# Substitutions in a nanobody aimed at an Hpt domain

The target is a histidine phosphotransfer (Hpt) domain protein from Rhodobacterales.

Target sequence: MIDWQQVTTLRDDVGPEDFDEIVARFLQEANETTRKLAAACDPHRLEEDLHSLKGNALNLGFSALSDLCQRGEISAAGGTLDPDDLGQILSCYDASRQSFLDWYGASGAAQTEF

Starting nanobody: QVQLVESGGGLVQAGGSLRLSCAASGRTSDIYIMGWFRQAPGKEREFVAAIDFPLEKTYYADSVKGRFTISRDNAKNTVYLQMNSLKPEDTAVYYCAAITRYTRRVRPPEKYNYWGQGTQVTVSS

Predicted complex (target, then binder):
């Protein structure tokens, strides 16, 4: 699930020219973080990476992902993260990213939200 | 958690220069914008300058444009304020601040989540 009001707020804050650049930077960071999460077994690294992914999710309006990352961050801080919970986080990112990019490519729908 | 520590303040004669530093530590990857504010005795904290990390854009208060320059050392998570052509009116405690939820509204102090303890700058005539 995506908070489209947050997406619109970000676009209005940065302006149309800079929106493409800031989205690209947030998605690049999220892609790198999810790659590290998929590969890492270190509990201390997992907490830091989930915190970073939560921040990117909040900025991009990936509200379902931010909720999962917050719960996952708490679990990682407690010693271990359930592998099923990590898999759910990674799948949620992939789904959220695809939904966002489908919206992003539909220029008419994005413009009417102004 | 983010910690900010300012340094480089001091006493300088009018027309002189100082360079302030702000070192960030802790969860520094959360920082999107760092800025400088100042507060003279009996006055409200006022915006001086800010730098937007993702977009590499800088902002200045009108009163310091052309005299002050904000810059960043990415490797050290450190931001600098180069202050040239200093005036007695620049006398204040200078605070470093950081925004950790992205916004381009960099001038209101309420947008900043973390603050340093401040460094005194005194400009004498």
């Amino acid at each position: 699930m995506i908070d489209w009001q947050q997406v619109t707020t970000l676009r209005d804050d940065v302006g149309p020219e800079d929106f493409d650049e800031i989205v690209a930077r947030f998605l690049q960071e999220a892609n790198e973080t999810t790659r590290k999460l998929a590969a890492a077994c270190d509990p201390h690294r997992l907490e830091e990476d989930l915190h970073s992914l939560k921040g990117n999710a909040l900025n991009l309006g990936f509200s379902a992902l931010s909720d999962l990352c917050q719960r996952g961050e708490i679990s990682a801080a407690g010693g271990t993260l359930d592998p099923d919970d990590l898999g759910q986080i990674l799948s949620c990112y992939d789904a959220s990213r695809q939904s966002f990019l489908d919206w992003y490519g539909a220029s008419g729908a994005a413009q009417t939200e102004f | 958690q983010v910690q900010l520590v300012e340094s480089g303040g001091g006493l300088v004669q009018a027309g002189g220069s100082l360079r302030l530093s702000c070192a960030a530590s802790g969860r520094t990857s959360d920082i999107y914008i760092m800025g400088w504010f100042r507060q003279a005795p009996g006055k409200e904290r006022e915006f001086v300058a800010a730098i937007d990390f993702p977009l590499e854009k800088t902002y200045y208060a009108d009163s310091v444009k052309g005299r002050f320059t904000i810059s960043r050392d990415n490797a050290k998570n450190t931001v600098y304020l180069q202050m040239n052509s200093l005036k007695p009116e620049d006398t204040a405690v200078y605070y470093c601040a950081a925004i950790t939820r992205y916004t381009r509204r960099v001038r209101p102090p309420e947008k900043y989540n973390y603050w340093g303890q401040g460094t005194q700058v005194t400009v004498s005539s």

The site is a helical surface. On the target, acidic D13 and D18 lie near a hydrophobic patch formed by L10, V14, I22 and F26, while a more polar stretch includes E47, E48, H51, S52, N56 and N59. The nanobody meets it with all three CDR loops. Numbering is sequential along each chain and follows no antibody scheme.

Every structure and effect here comes from a prediction model's assessment of the interface, not from measurement. Each variant is compared with the parent sequence, the best design up to that point.

## M34V

M34V is predicted to be harmless. Neither methionine nor valine at this CDR1 position keeps a contact with the target, and the parent sequence stays as it is.

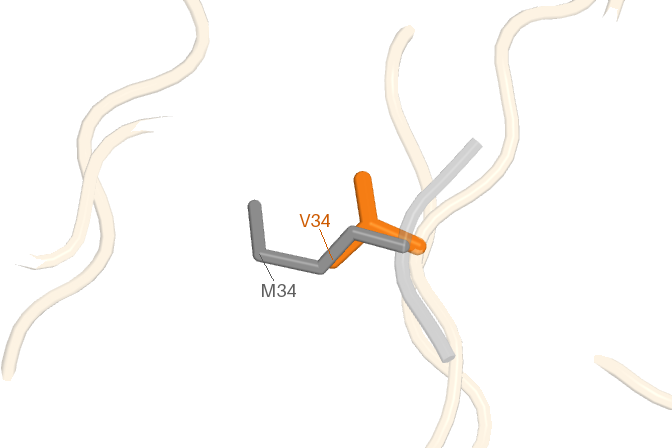
M34V, with the old side chain gray and the new one orange; target residues, blue in these close-ups, are too distant to appear. Dashes in these pictures mark polar contacts in a single prediction; the text counts only contacts that most of the models share.

## R27L + P54H

The calculation favors R27L + P54H. In CDR1, leucine gives up arginine's salt bridge to target E73 and hydrogen bond to H51, and instead packs against E47, E48 and H51. In CDR2, histidine keeps proline's contact with target I22 and backbone hydrogen bond to R25, adds packing on R25, F26 and E29, and hydrogen-bonds to E29.

Binder S29 and R101 also come to rest against target S52 and L58, respectively. Broader packing may explain the gain, though neither substitution can be credited alone. Both enter the parent sequence.

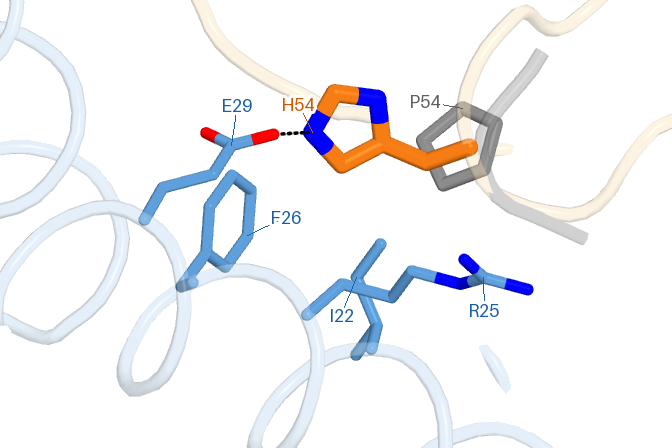
P54H beside target I22, R25, F26 and E29.

## S29E

S29E is strongly disfavored by the calculation, which finds no reliable pose. The CDR1 serine hydrogen-bonds to target E48 and the backbone of S52. Glutamate probably crowds this spot and puts a negative charge beside E48.

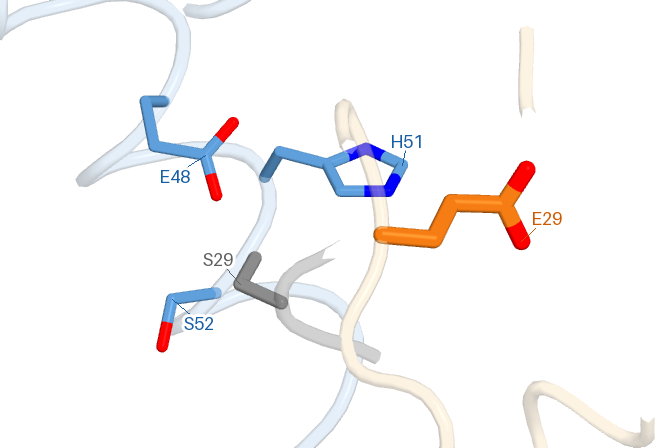
S29E overlaid on the parent pose, with target E48, H51 and S52.

## L55T + E56I + Y102R + R104L

L55T + E56I + Y102R + R104L is predicted to be very harmful, and the nanobody cannot be placed with confidence. In the parent, CDR2's L55 lies against target D18, E21 and I22, while its neighbor E56 only grazes R25. In CDR3, Y102 covers target V14, I22 and F26, and R104 forms a salt bridge with D18. With so much altered at once, no single cause stands out.

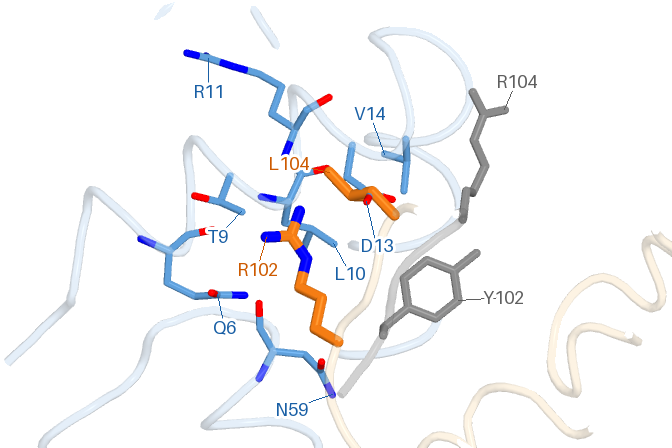
R104L and Y102R overlaid on the parent pose, near target L10, D13, V14 and N59.

## R104N

On its own, R104N is predicted to be harmful. Asparagine still touches target V14 and hydrogen-bonds to the backbone of D13, but the salt bridge to D18 disappears. Binder T103 also loses its hydrogen bond to target D13, and CDR1 loses some packing. This acidic edge of the site seems to suit a long, positive side chain.

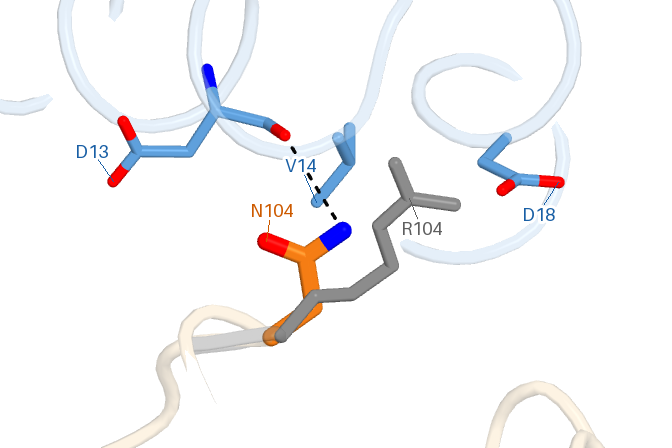
R104N with target D13, V14 and D18.

## S29A + R101K + Y102D + R105N

The calculation heavily disfavors S29A + R101K + Y102D + R105N and yields no dependable complex. Alanine removes the hydroxyl of binder S29, and aspartate puts a charge where Y102 meets the hydrophobic patch. Either could be costly. The two CDR3 arginines have less to lose, with R101 resting on target L58 and R105 brushing D13, but their effects cannot be separated out.

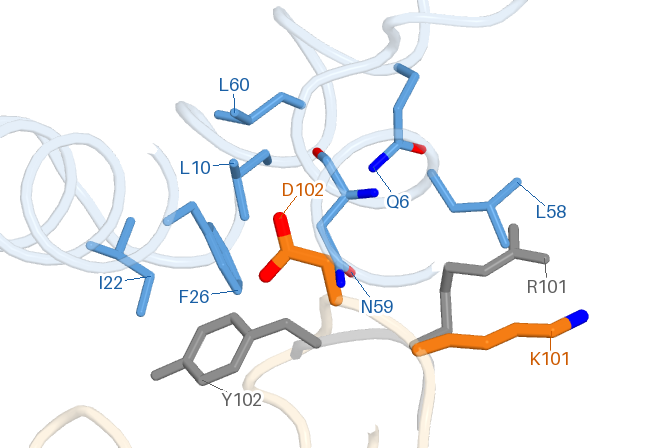
Y102D and R101K overlaid on the parent pose, near target I22, F26, L58 and N59.

## Y102T + T103Y

Y102T + T103Y is predicted to do severe harm, leaving the pose uncertain. The swap shifts the aromatic ring one step along CDR3. Threonine is probably too small to cover target V14, I22 and F26, while tyrosine displaces the threonine that hydrogen-bonds to D13. Keeping the loop's composition is evidently not enough.

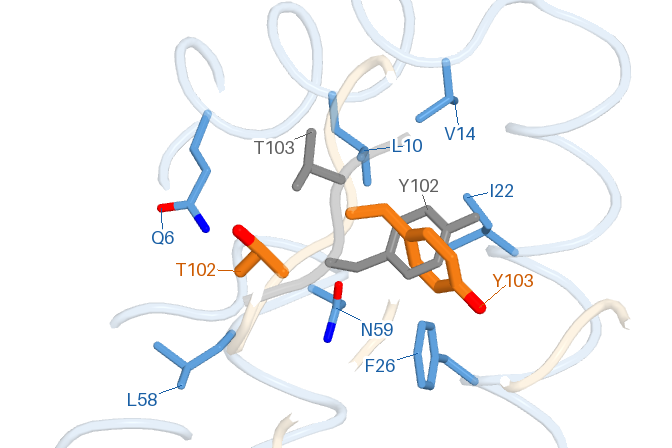
Y102T and T103Y near target L10, V14, I22, F26 and N59.

## L27F + D30N

L27F + D30N comes out as harmless in the calculation. Phenylalanine packs against target E47, E48 and H51 just as leucine does. Asparagine drops the aspartate's hydrogen bond and packing with H51 and leans on S52 instead, while binder E56 gains a salt bridge to target R25. These exchanges may cancel, and neither substitution is kept.

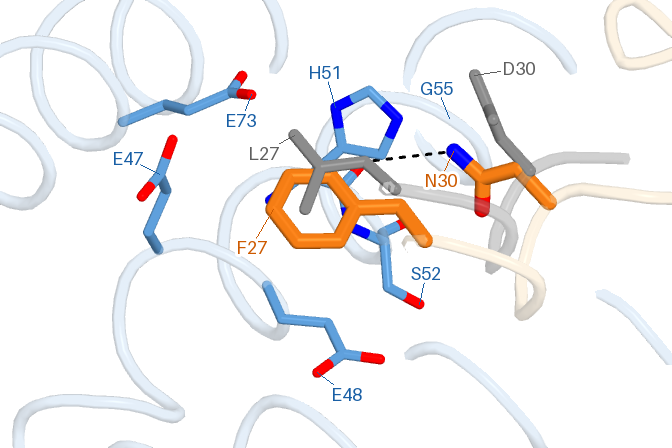
L27F and D30N with target E47, E48, H51 and S52.

## Y32N + H54P

The calculation neither favors nor disfavors Y32N + H54P. In CDR1, tyrosine packs on target F26 and N59 and hydrogen-bonds to N59 and the G55 backbone, whereas asparagine hardly reaches F26 or N59. The restored proline loses target E29 but retains I22, F26 and the backbone bond to R25.

Binder R101 gains a hydrogen bond to target Q6, yet the contacts do not really explain why the losses cost so little. The parent sequence is unchanged.

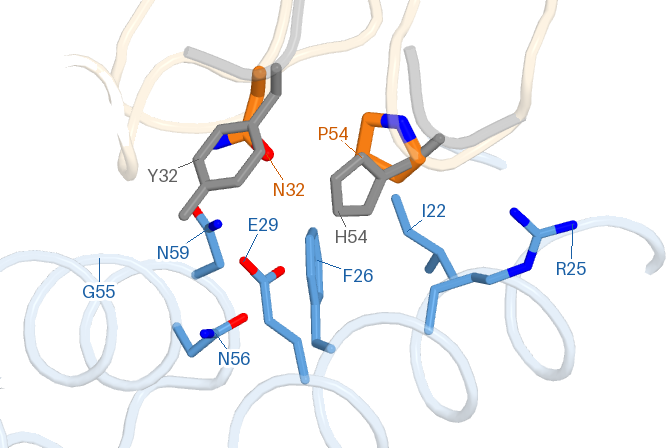
H54P and Y32N near target I22, R25, F26, E29 and N59.

## H54L

H54L is predicted to be helpful. Leucine gives up the hydrogen bond to target E29 while keeping the packing on I22 and F26 and the backbone bond to R25. An aliphatic side chain plausibly suits those greasy neighbors better than a polar ring.

Other hydrogen bonds shift too. Binder Y32 trades target N59 for the N56 backbone, binder T100 bonds to N59 through its own backbone, and binder R104 releases the target V14 backbone. L54 joins the parent sequence.

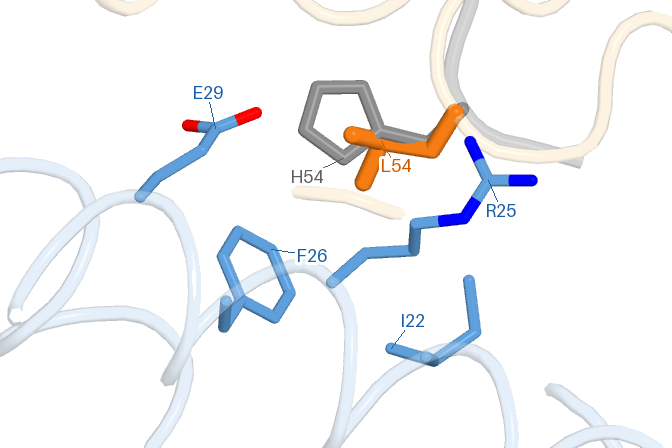
H54L beside target I22, R25, F26 and E29.

## L27E

L27E is sharply disfavored by the calculation. Glutamate hydrogen-bonds to target H51, but loses leucine's packing on E47 and E48 and sits close to the like charge of E73. Binder S29 also loses its contacts with target S52. Repulsion from this acidic neighborhood is the likely problem.

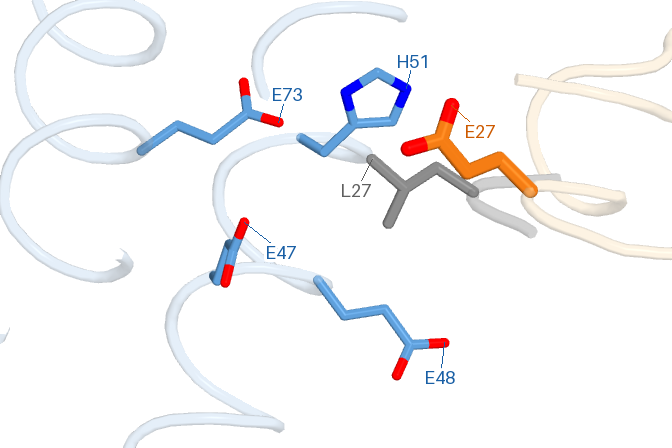
L27E among target E47, E48, H51 and E73.

## I99S + R101K + R105K + P108L

I99S + R101K + R105K + P108L, all in CDR3, is favored by the calculation. Positions 99 and 108 have no stable target contact before or after. K101 makes only glancing contacts, giving up arginine's hydrogen bond to target Q6 and packing on L58. K105 packs against target D13, which arginine only skims.

Elsewhere, binder K111 gains a salt bridge to target D13 and binder Y32 a hydrogen bond to N56, while binder L55 leaves D18. The loop may now present its positive charges better, though no one substitution can claim the gain. All four are carried forward.

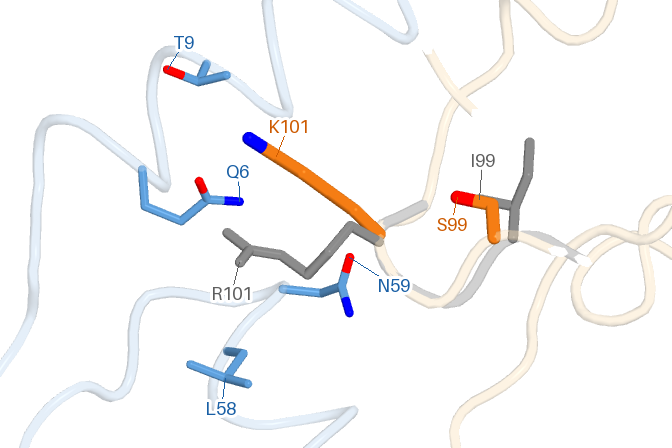
R101K and I99S near target Q6, T9, L58 and N59.

## Y32R + L54F

A large harmful effect is predicted for Y32R + L54F. Arginine keeps a hydrogen bond to target N56 but loses tyrosine's packing on F26 and G55. Phenylalanine touches target I22 and R25, without leucine's F26 contact or backbone bond to R25.

Binder Y102 also slips off target V14 and F26, so three binder residues lose F26 together. A new salt bridge from binder K57 to target D18 apparently cannot compensate. Which substitution is responsible remains open.

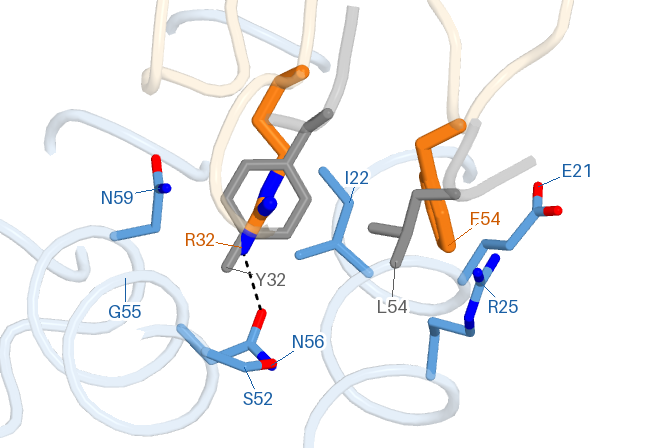
Y32R and L54F near target I22, R25, G55, N56 and N59.

## Y102E

The calculation strongly disfavors Y102E. The nanobody adopts a different pose, with glutamate against target A24 and Q28 instead of V14, I22 and F26. This single substitution suggests that the tyrosine anchors the original arrangement.

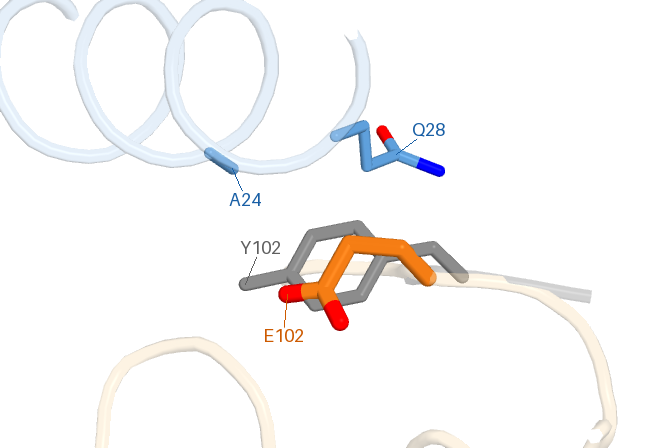
Y102E with target A24 and Q28, the parent binder overlaid on the variant's pose.

## Y102K

Y102K is also predicted to be very harmful, with no trustworthy pose emerging. Since both charges fare badly, the likely issue is replacing a broad ring on the hydrophobic patch with a group that prefers water.

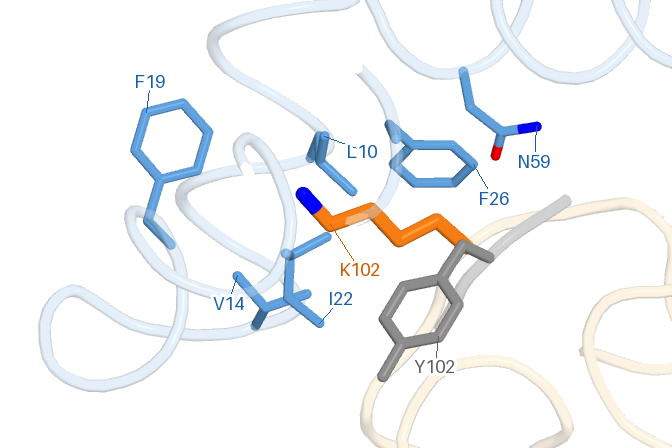
Y102K overlaid on the parent pose, near target L10, V14, F19, I22 and F26.

## L27F + S29P + L55Y + T103R

L27F + S29P + L55Y + T103R is heavily disfavored by the calculation. Binder F27 has no lasting contact, and P29 lies against target L58, abandoning serine's hydrogen bonds to E48 and S52. Y55 retains target I22 but not E21, and R103 loses threonine's hydrogen bond to D13. Because F27 is tolerated alongside D30N, suspicion falls more on the others, perhaps on the proline, which cannot donate hydrogen bonds.

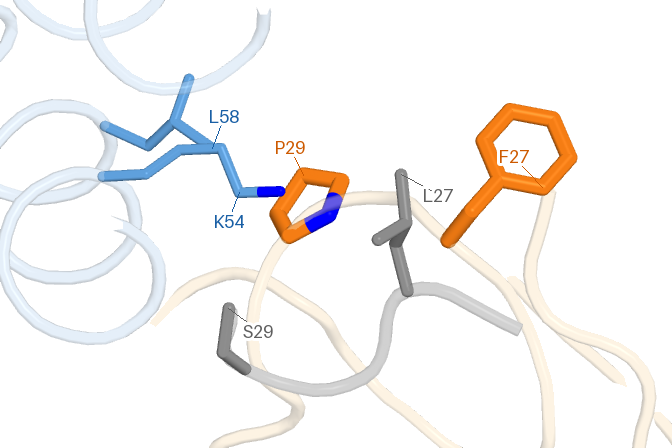
S29P and L27F with target K54 and L58, the parent binder overlaid on the variant's pose.

## S29D + L54V + L55T + Y102E

For S29D + L54V + L55T + Y102E, the prediction is severe harm and no convincing pose. Aspartate would face target E48, and the shorter CDR2 side chains might cover less of I22. Y102E is very damaging even alone, however, so this variant says little about the other three.

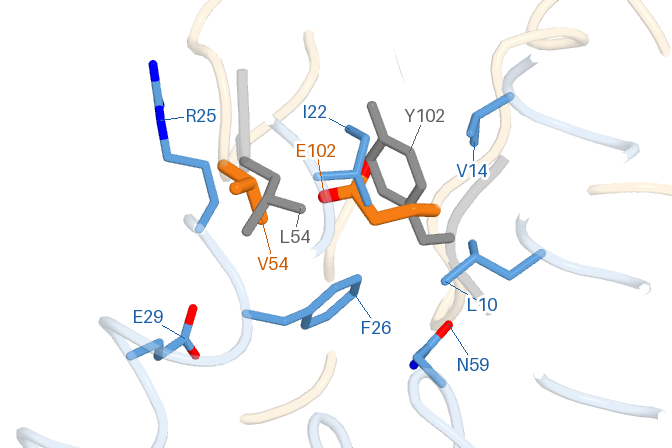
Y102E and L54V overlaid on the parent pose, near target V14, I22, R25 and F26.

## L27M

L27M is predicted to be harmless. Methionine reproduces leucine's packing on target E47, E48 and H51 and its backbone bond to H51, suggesting that exact shape matters little here. A salt bridge from binder E56 to target R25 appears without clear benefit, and leucine stays.

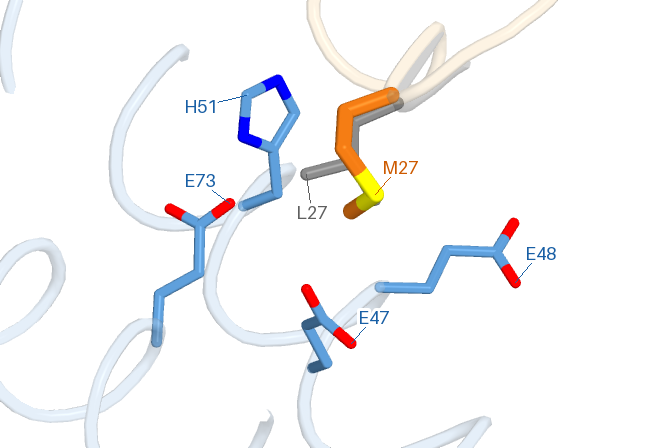
L27M among target E47, E48, H51 and E73.

## M34V + K101R

The calculation is indifferent to M34V + K101R. Binder position 34 again stays out of the interface, while R101 regains its hydrogen bond to target Q6. That bond seems to add little, and neither substitution is adopted.

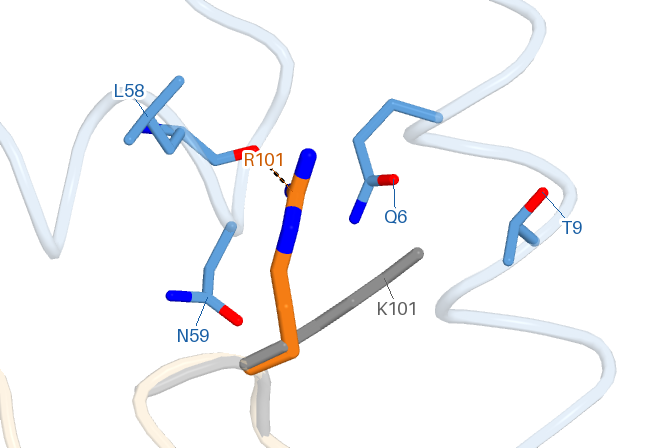
K101R near target Q6, T9, L58 and N59.

## What this target wants

The best design carries R27L + P54L + I99S + R101K + R105K + P108L relative to the start. The calculation favors it by a wide margin and models its interface with confidence.

Final nanobody: QVQLVESGGGLVQAGGSLRLSCAASGLTSDIYIMGWFRQAPGKEREFVAAIDFLLEKTYYADSVKGRFTISRDNAKNTVYLQMNSLKPEDTAVYYCAASTKYTRKVRLPEKYNYWGQGTQVTVSS

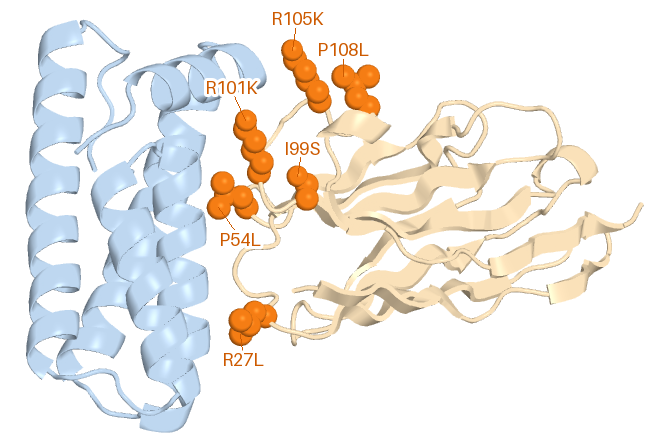
The final complex, with the target pale blue, the binder pale orange and side chains that differ from the start as orange spheres.

The predictions favor covering the target's V14, I22 and F26 patch with binder Y102, supported by L54 and, on I22, by L55. Every variant that replaces Y102 fares much worse, although no other aromatic is tested. Binder Y32 adds packing and hydrogen bonds, but asparagine is tolerated there alongside H54P.

In CDR1, they favor a hydrophobic residue at position 27, with leucine and methionine about equal, and the small, hydrogen-bonding S29 against target E48 and S52. In CDR3, they favor R104 reaching target D18, with T103, K105 and K111 gathered around D13. Position 101 appears to accept lysine or arginine.

The substitutions to avoid, by these predictions, are glutamate at binder positions 27 or 29, either charge at 102, and a short neutral replacement such as asparagine at 104.